The binder in this story covered one face of its target, the 16S rRNA (guanine(966)-N(2))-methyltransferase RsmD from an Acidimicrobiia bacterium. An alanine-rich helix runs through the middle of that surface, flanked by an arginine-rich loop and a loop bearing two aspartates. All structures and outcomes here were computed, and none was measured.

Target sequence: MTRIIAGQARGRRLRVPRGDRVRPTADRVRESIFAALGSHGDLTGAAVLDAFAGSGALGLEALSRGAAHATFVERHRGTAAVLEANIAALDFGDRCRVVRGDALRWLATAGESFDVAFCDPPYDFPDHGWERLLGRLRANILVVESDRAVPAHPAWLVISERRRGSTVVQMATPRTAGDDETSAAAPGRD

Starting minibinder, 66 residues: MTEEEYRARFGMSQEEARELAREMAAALSDPGRPPERKAEIRAMLRRNEGNLPFSLDVVEKRVLRQ

Predicted complex (target, then binder):
Amino acid sequence: MTRIIAGQARGRRLRVPRGDRVRPTADRVRESIFAALGSHGDLTGAAVLDAFAGSGALGLEALSRGAAHATFVERHRGTAAVLEANIAALDFGDRCRVVRGDALRWLATAGESFDVAFCDPPYDFPDHGWERLLGRLRANILVVESDRAVPAHPAWLVISERRRGSTVVQMATPRTAGDDETSAAAPGRD
Amino acid sequence: MTEEEYRARFGMSQEEARELAREMAAALSDPGRPPERKAEIRAMLRRNEGNLPFSLDVVEKRVLRQ
Repeated sequence: MTRIIAGQARGRRLRVPRGDRVRPTADRVRESIFAALGSHGDLTGAAVLDAFAGSGALGLEALSRGAAHATFVERHRGTAAVLEANIAALDFGDRCRVVRGDALRWLATAGESFDVAFCDPPYDFPDHGWERLLGRLRANILVVESDRAVPAHPAWLVISERRRGSTVVQMATPRTAGDDETSAAAPGRD
Repeated sequence: MTEEEYRARFGMSQEEARELAREMAAALSDPGRPPERKAEIRAMLRRNEGNLPFSLDVVEKRVLRQ
């Protein structure tokens, strides 16, 4: 049974798609993600992306903890219906946008930036998919959940990595020219 | 339809579907919920007909029986 862990909707139950195609994030993993996010800033007022939303557990937890808005991307019709039902049950509809479609395609044209983005794509998401996703995503903090550490990408600095069984969770922040010692204006030293 | 087939089709068990339908009916029956929030539930149920294991009609019948 999956529940919201903390915040305004603490204890509220989520319907989680089950089956070969979808593996829900364990409550312990989700709790660990949000504890780590708390160390990097307050979710209050944040714009959040749940790029491979599933049931919406990550984005809905963020809303419960004070995020102002969450965008959920989910391509499967039945899964998106479960997600919308969860949003309605929590009465979070005024803070949610559900995009029915492919995350890579949507990100190619969206042009939006987020304070926090969650990426938990399906099992076997290929390296070239990760490269495109990481190149298109715009967020102040990125949280990746996968069966392995994802390929390094020049746009992102990984600031933490945790392994739990077969699950790897990474947090990253964007690299900027002003923060990067290798910028063209900075020859060599930190 | 088997439980496995039901879950593959709808993303939830039959028991979870009944619980969700009750939650939707309770939300529509709640005098404290603003009419626009109730209208959003009705619109959501209409657009998800065929993808959820129950319809707006089923939920509305539950409201009337309360």

Each round made one mutation in the parent sequence, meaning the best design up to that point.

## Round 1: M24F

Met24, in the binder's second helix, rested against the target's Ala88 and Ala89. With phenylalanine in its place, the design ranked higher and became the parent sequence.

The ring kept both contacts and reached Ala85 too. Alanines leave a helix surface low and nonpolar, which probably suits a broad, flat side chain. Elsewhere, the binder's Glu23 gained a salt bridge to target Arg12, while its Leu20, Arg33 and Arg37 each lost some packing.

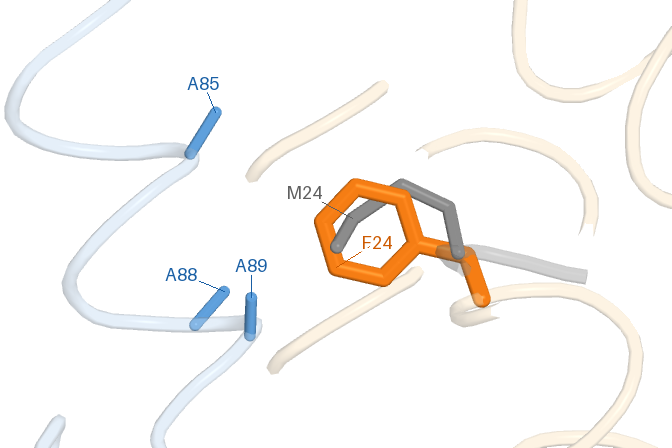
M24F beside the target's Ala85, Ala88 and Ala89, with the old side chain gray, the new one orange and target residues blue. Dashes in these pictures mark polar contacts in a single prediction; some don't hold up in repeat predictions, and the text doesn't count them.

## Round 2: F24L

Next, leucine replaced the ring that lay across target Ala85, Ala88 and Ala89. Predicted affinity fell, and Phe24 stayed.

Leucine held on to Ala88 alone. It is hydrophobic too, but seemingly lacked the reach to cover the patch.

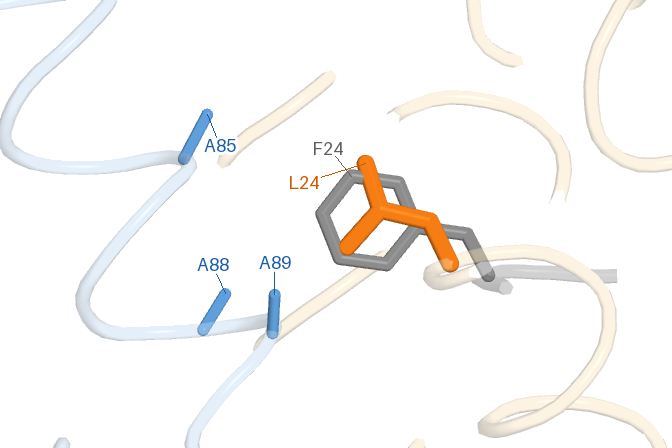
F24L with target residues Ala85, Ala88 and Ala89.

## Round 3: A8E

Ala8, in the binder's first helix, had no consistent contact with the target. A glutamate there left the ranking about where it was and was not kept.

Glu8 only grazed the target's Arg18 and Arg21. Opposite charges attract, but such a loose, peripheral encounter probably offered little.

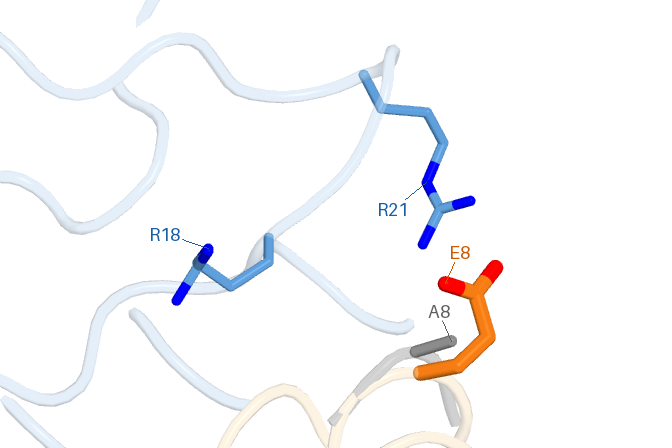
A8E near the target's Arg18 and Arg21.

## Round 4: M44Y

From the binder's third helix, Met44 leaned on target Glu84, Ala85 and Ala88. The tyrosine variant came out far behind in the prediction and was dropped.

It could not be placed on the target with confidence, so there were no new contacts to read. One possibility is that a rigid ring could not fit where flexible methionine had.

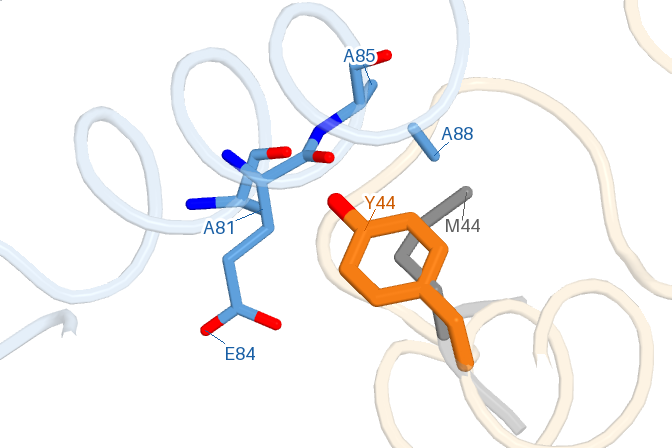
M44Y laid onto the parent's pose, with target Ala81, Glu84, Ala85 and Ala88.

## Round 5: G11S

Gly11, in the loop after the binder's first helix, brushed target Val16, Pro17, Arg18 and Val82. Serine was predicted to bind more weakly, so glycine remained.

Ser11 packed against Pro17, but the binder's Leu52 lost its contact with target Ala85. Even a small side chain may have shifted the fit, or the loop may have needed glycine's backbone freedom.

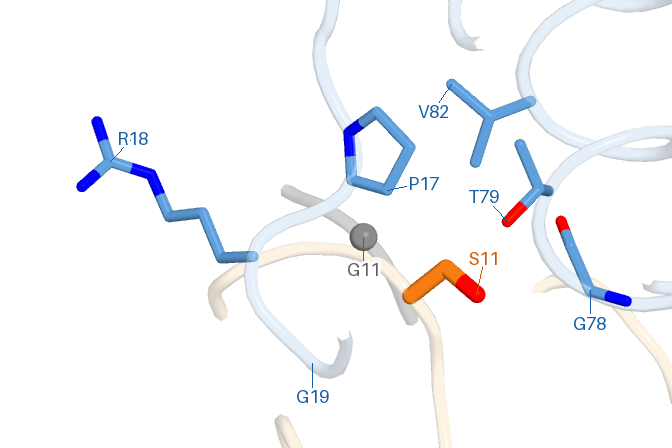
G11S among the target's Pro17, Arg18, Gly19, Gly78, Thr79 and Val82.

## Round 6: E16Q

Glu16, in the binder's second helix, formed a salt bridge with target Arg13. Swapping it for glutamine gave a design that ranked lower and was set aside.

Gln16 lost the bridge and merely skimmed Arg15. Since the two side chains are nearly the same shape, the missing negative charge was the likely cause.

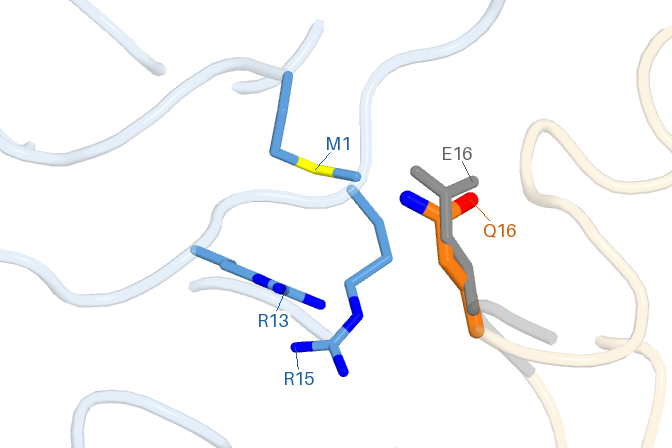
E16Q alongside target Met1, Arg13 and Arg15.

## Round 7: F24Y

This mutation added a hydroxyl to the binder's ring over target Ala85, Ala88 and Ala89. Predicted affinity fell sharply, and the parent sequence kept Phe24.

No reliable pose emerged. Alanine side chains cannot hydrogen bond, so the hydroxyl may have been stranded without a partner, or simply short of room.

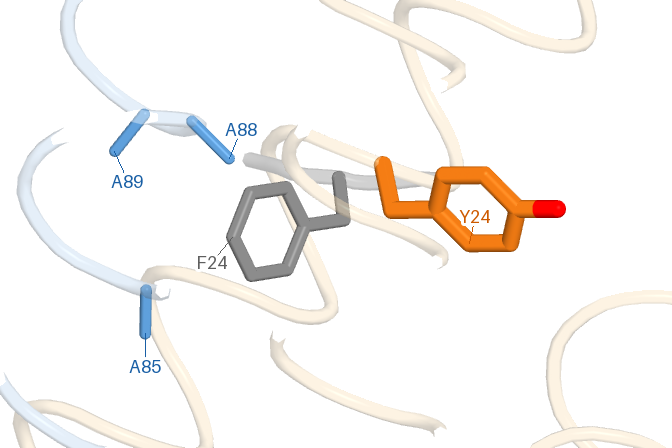
F24Y laid onto the parent's pose, next to target Ala85, Ala88 and Ala89.

## Round 8: F10I

Phe10, in the binder's first helix, made only glancing contact with target Val82. With isoleucine, the design was predicted to bind far worse and was discarded.

Ile10 had no lasting target contact, but losing so faint a touch hardly explains the result. Perhaps the ring supported the binder's own fold.

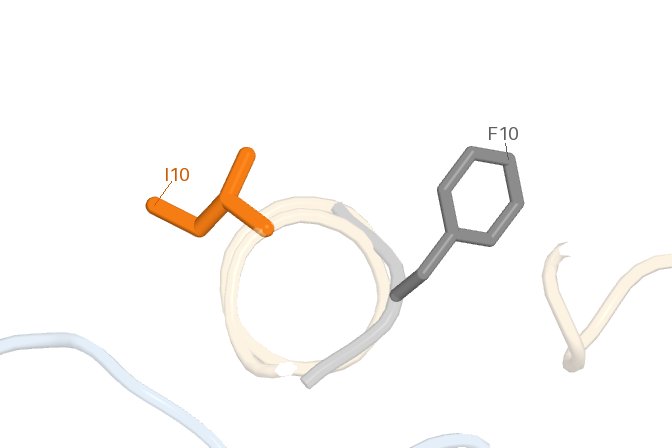
F10I, with the old binder laid onto the new pose and no target residue close enough to draw.

## Round 9: E19R

Glu19, in the binder's second helix, made salt bridges with both Arg13 and Arg15 of the target. Reversing its charge put the design behind in the prediction, so the glutamate stayed.

Both bridges disappeared, and Arg19 sat close to Arg13. Trading attraction for repulsion probably accounted for the drop.

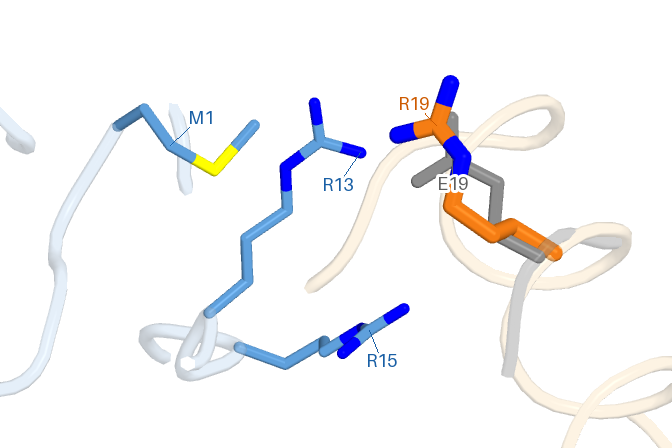
E19R facing the target's Met1, Arg13 and Arg15.

## Round 10: A27K

Ala27, about a helical turn beyond the binder's Phe24, had no steady hold on the target. The lysine variant was predicted to bind more tightly and became the new parent sequence.

Lys27 packed against target Ala89, hydrogen bonded to its backbone and formed a salt bridge with Asp91, although the binder's Arg37 stopped packing on that aspartate. Lysine's long, nonpolar stem and charged tip seem well matched to a spot where the alanine helix gives way to an acidic loop.

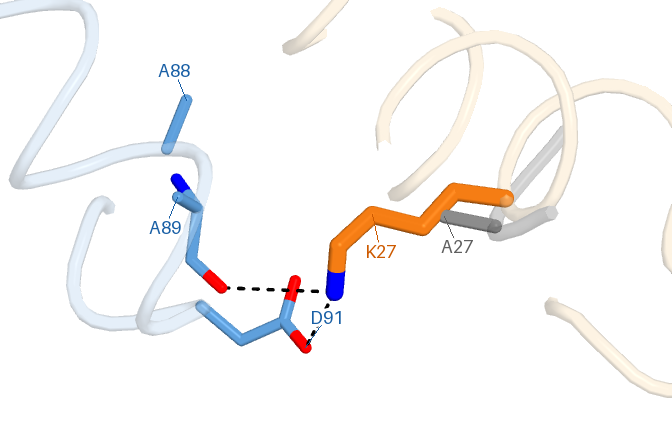
A27K with target Ala88, Ala89 and Asp91.

## Round 11: R33Y

Arg33, in a binder loop, also formed a salt bridge with target Asp91. Tyrosine made no real difference to the ranking and was not adopted.

Tyr33 packed on Asp91 and hydrogen bonded to it. The binder's Arg37 regained its packing there, while Lys27 lost its packing on target Ala89. These exchanges may have roughly cancelled.

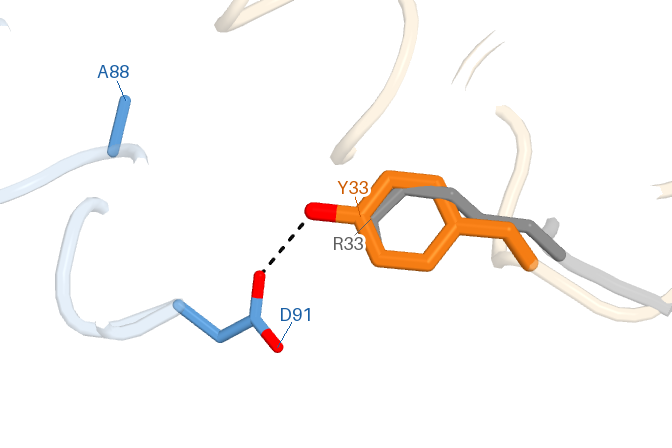
R33Y beside the target's Ala88 and Asp91.

## Round 12: E40R

Glu40, in the binder's third helix, sat near the like-charged target Asp94. With arginine, predicted affinity held about level, and the parent sequence was unchanged.

Arg40 packed against target Gly93 and Asp94 and hydrogen bonded to the Gly93 backbone. However, the binder's Arg37 lost its salt bridge with Asp94 while gaining packing on Asp91, which may have offset any benefit.

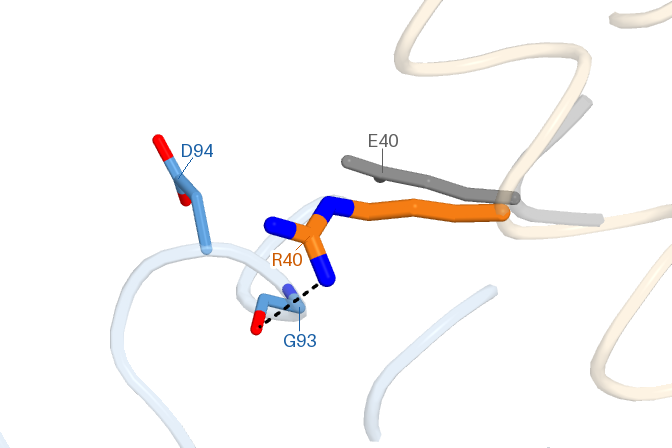
E40R near target Gly93 and Asp94.

## Round 13: M44W

The binder's Met44, now resting on target Glu84 and Ala85, was changed to tryptophan. The design ranked far lower and was abandoned.

As with tyrosine, the prediction settled on no trustworthy pose. Together, the two results suggested too little space for a large aromatic side chain.

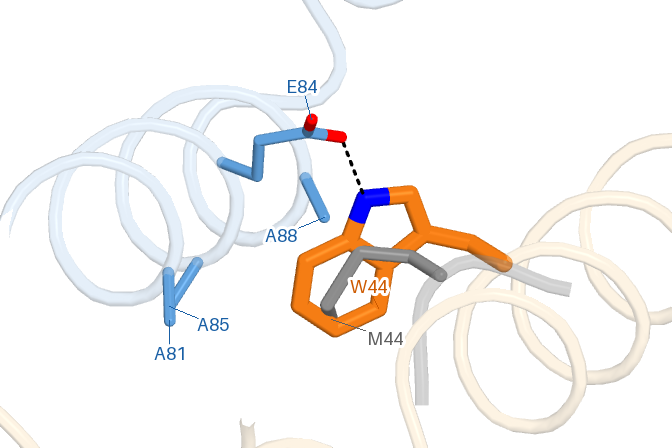
M44W with the target's Ala81, Glu84, Ala85 and Ala88.

## Round 14: R7E

Arg7, in the binder's first helix, packed against target Arg18 despite their shared charge. Glutamate came out about even in the prediction and was not carried forward.

Glu7 made only fleeting contact with Arg18. The repulsion was gone, but so was the packing, and no salt bridge took its place.

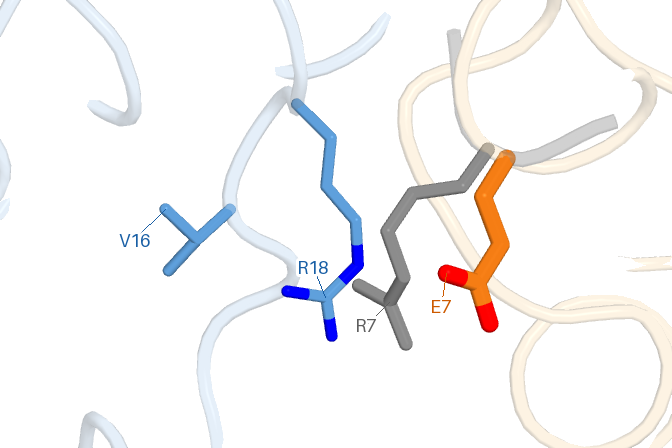
R7E next to target Val16 and Arg18.

## Round 15: M12T

Met12, in the loop between the binder's first two helices, lay against target Arg15. Threonine brought a large fall in predicted affinity, so methionine stayed.

Thr12 hardly reached Arg15. An arginine's stem offers nonpolar surface, which a short, polar side chain probably covered poorly. The binder's own packing may also have suffered.

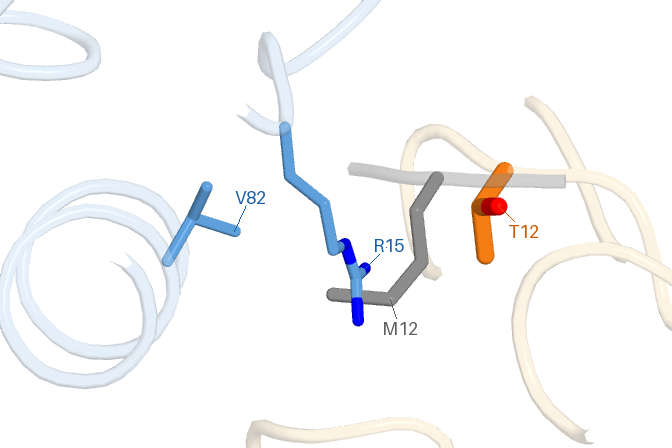
M12T with the target's Arg15 and Val82.

## Round 16: L20H

Leu20, in the binder's second helix, also packed on target Arg15. The histidine variant was predicted to bind much more weakly and was not kept.

His20 touched both Arg15 and Ala85, but the binder's Met12 lost its contact with Arg15, and its Asn51 lost target Gly78. A polar ring in this largely nonpolar spot may have unsettled the wider fit.

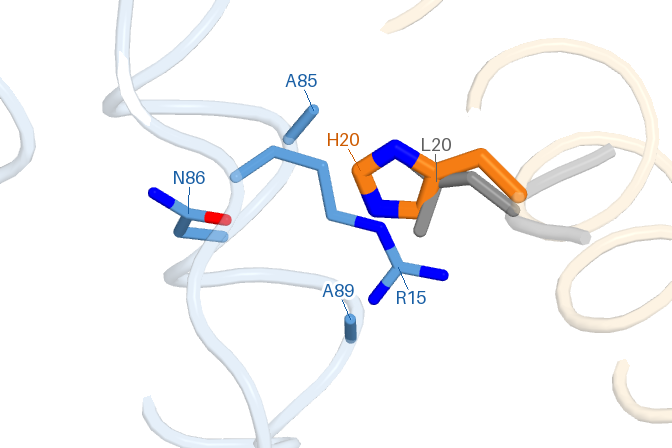
L20H among target Arg15, Ala85, Asn86 and Ala89.

## Round 17: M44L

Here leucine took over the binder's position against target Glu84 and Ala85. The ranking barely moved, and Met44 was retained.

Leu44 touched Glu84, Ala85 and Ala88 only lightly. The binder's Asn48 gained a hydrogen bond to target Arg100, its Arg47 came near that same positive charge, and its Leu52 lost target Ala85. Unlike the aromatics, leucine was apparently compact enough to fit.

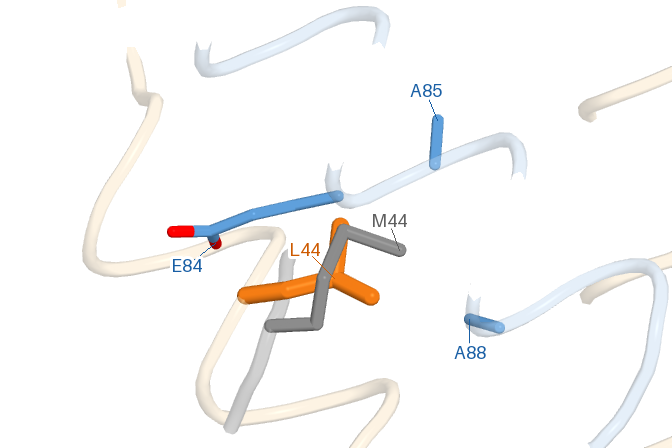
M44L beside the target's Glu84, Ala85 and Ala88.

## Round 18: E40M

Methionine replaced the binder's Glu40, the acid near target Asp94. Predicted affinity was essentially unchanged, and the parent sequence stood.

Met40 packed on target Gly93. With negative, positive and neutral side chains all ranking alike, charge at this position appeared to matter little.

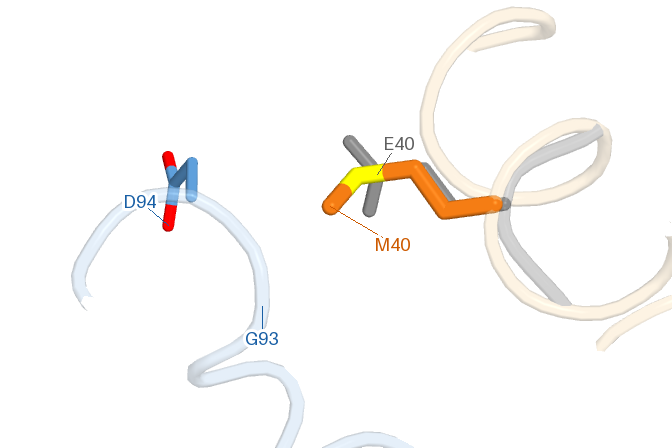
E40M with target Gly93 and Asp94.

## What this target wants from a binder

The best design carried M24F and A27K. It ranked far higher than the starting design and had a confidently predicted interface.

Final sequence: MTEEEYRARFGMSQEEARELAREFAAKLSDPGRPPERKAEIRAMLRRNEGNLPFSLDVVEKRVLRQ

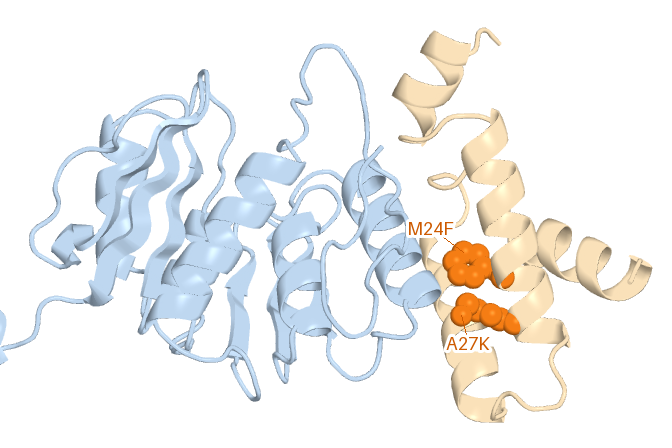
The final complex, with the target pale blue, the binder pale orange and side chains that differ from the start as orange spheres.

The predictions favored nonpolar cover for the target's alanine helix. At binder position 24, phenylalanine beat methionine, leucine and tyrosine. Position 44 accepted methionine or leucine, but neither large aromatic. The binder's Arg47, Asn48, Asn51 and Leu52 also contacted this helix, though their importance went untested.

On the flanks, the predictions favored complementary charges that made direct contact: binder Glu16 and Glu19 toward target Arg13 and Arg15, and binder Lys27 toward target Asp91. They also favored hydrophobic Met12 and Leu20 against target Arg15, and keeping the binder's Phe10 and Gly11. The substitutions tried at binder positions 7, 8, 33 and 40 made little difference.

The changes to avoid, by these predictions, were a hydroxyl on the ring at binder position 24, aromatic bulk at 44, polar replacements at 12 and 20, and loss of the acids facing the arginine-rich loop.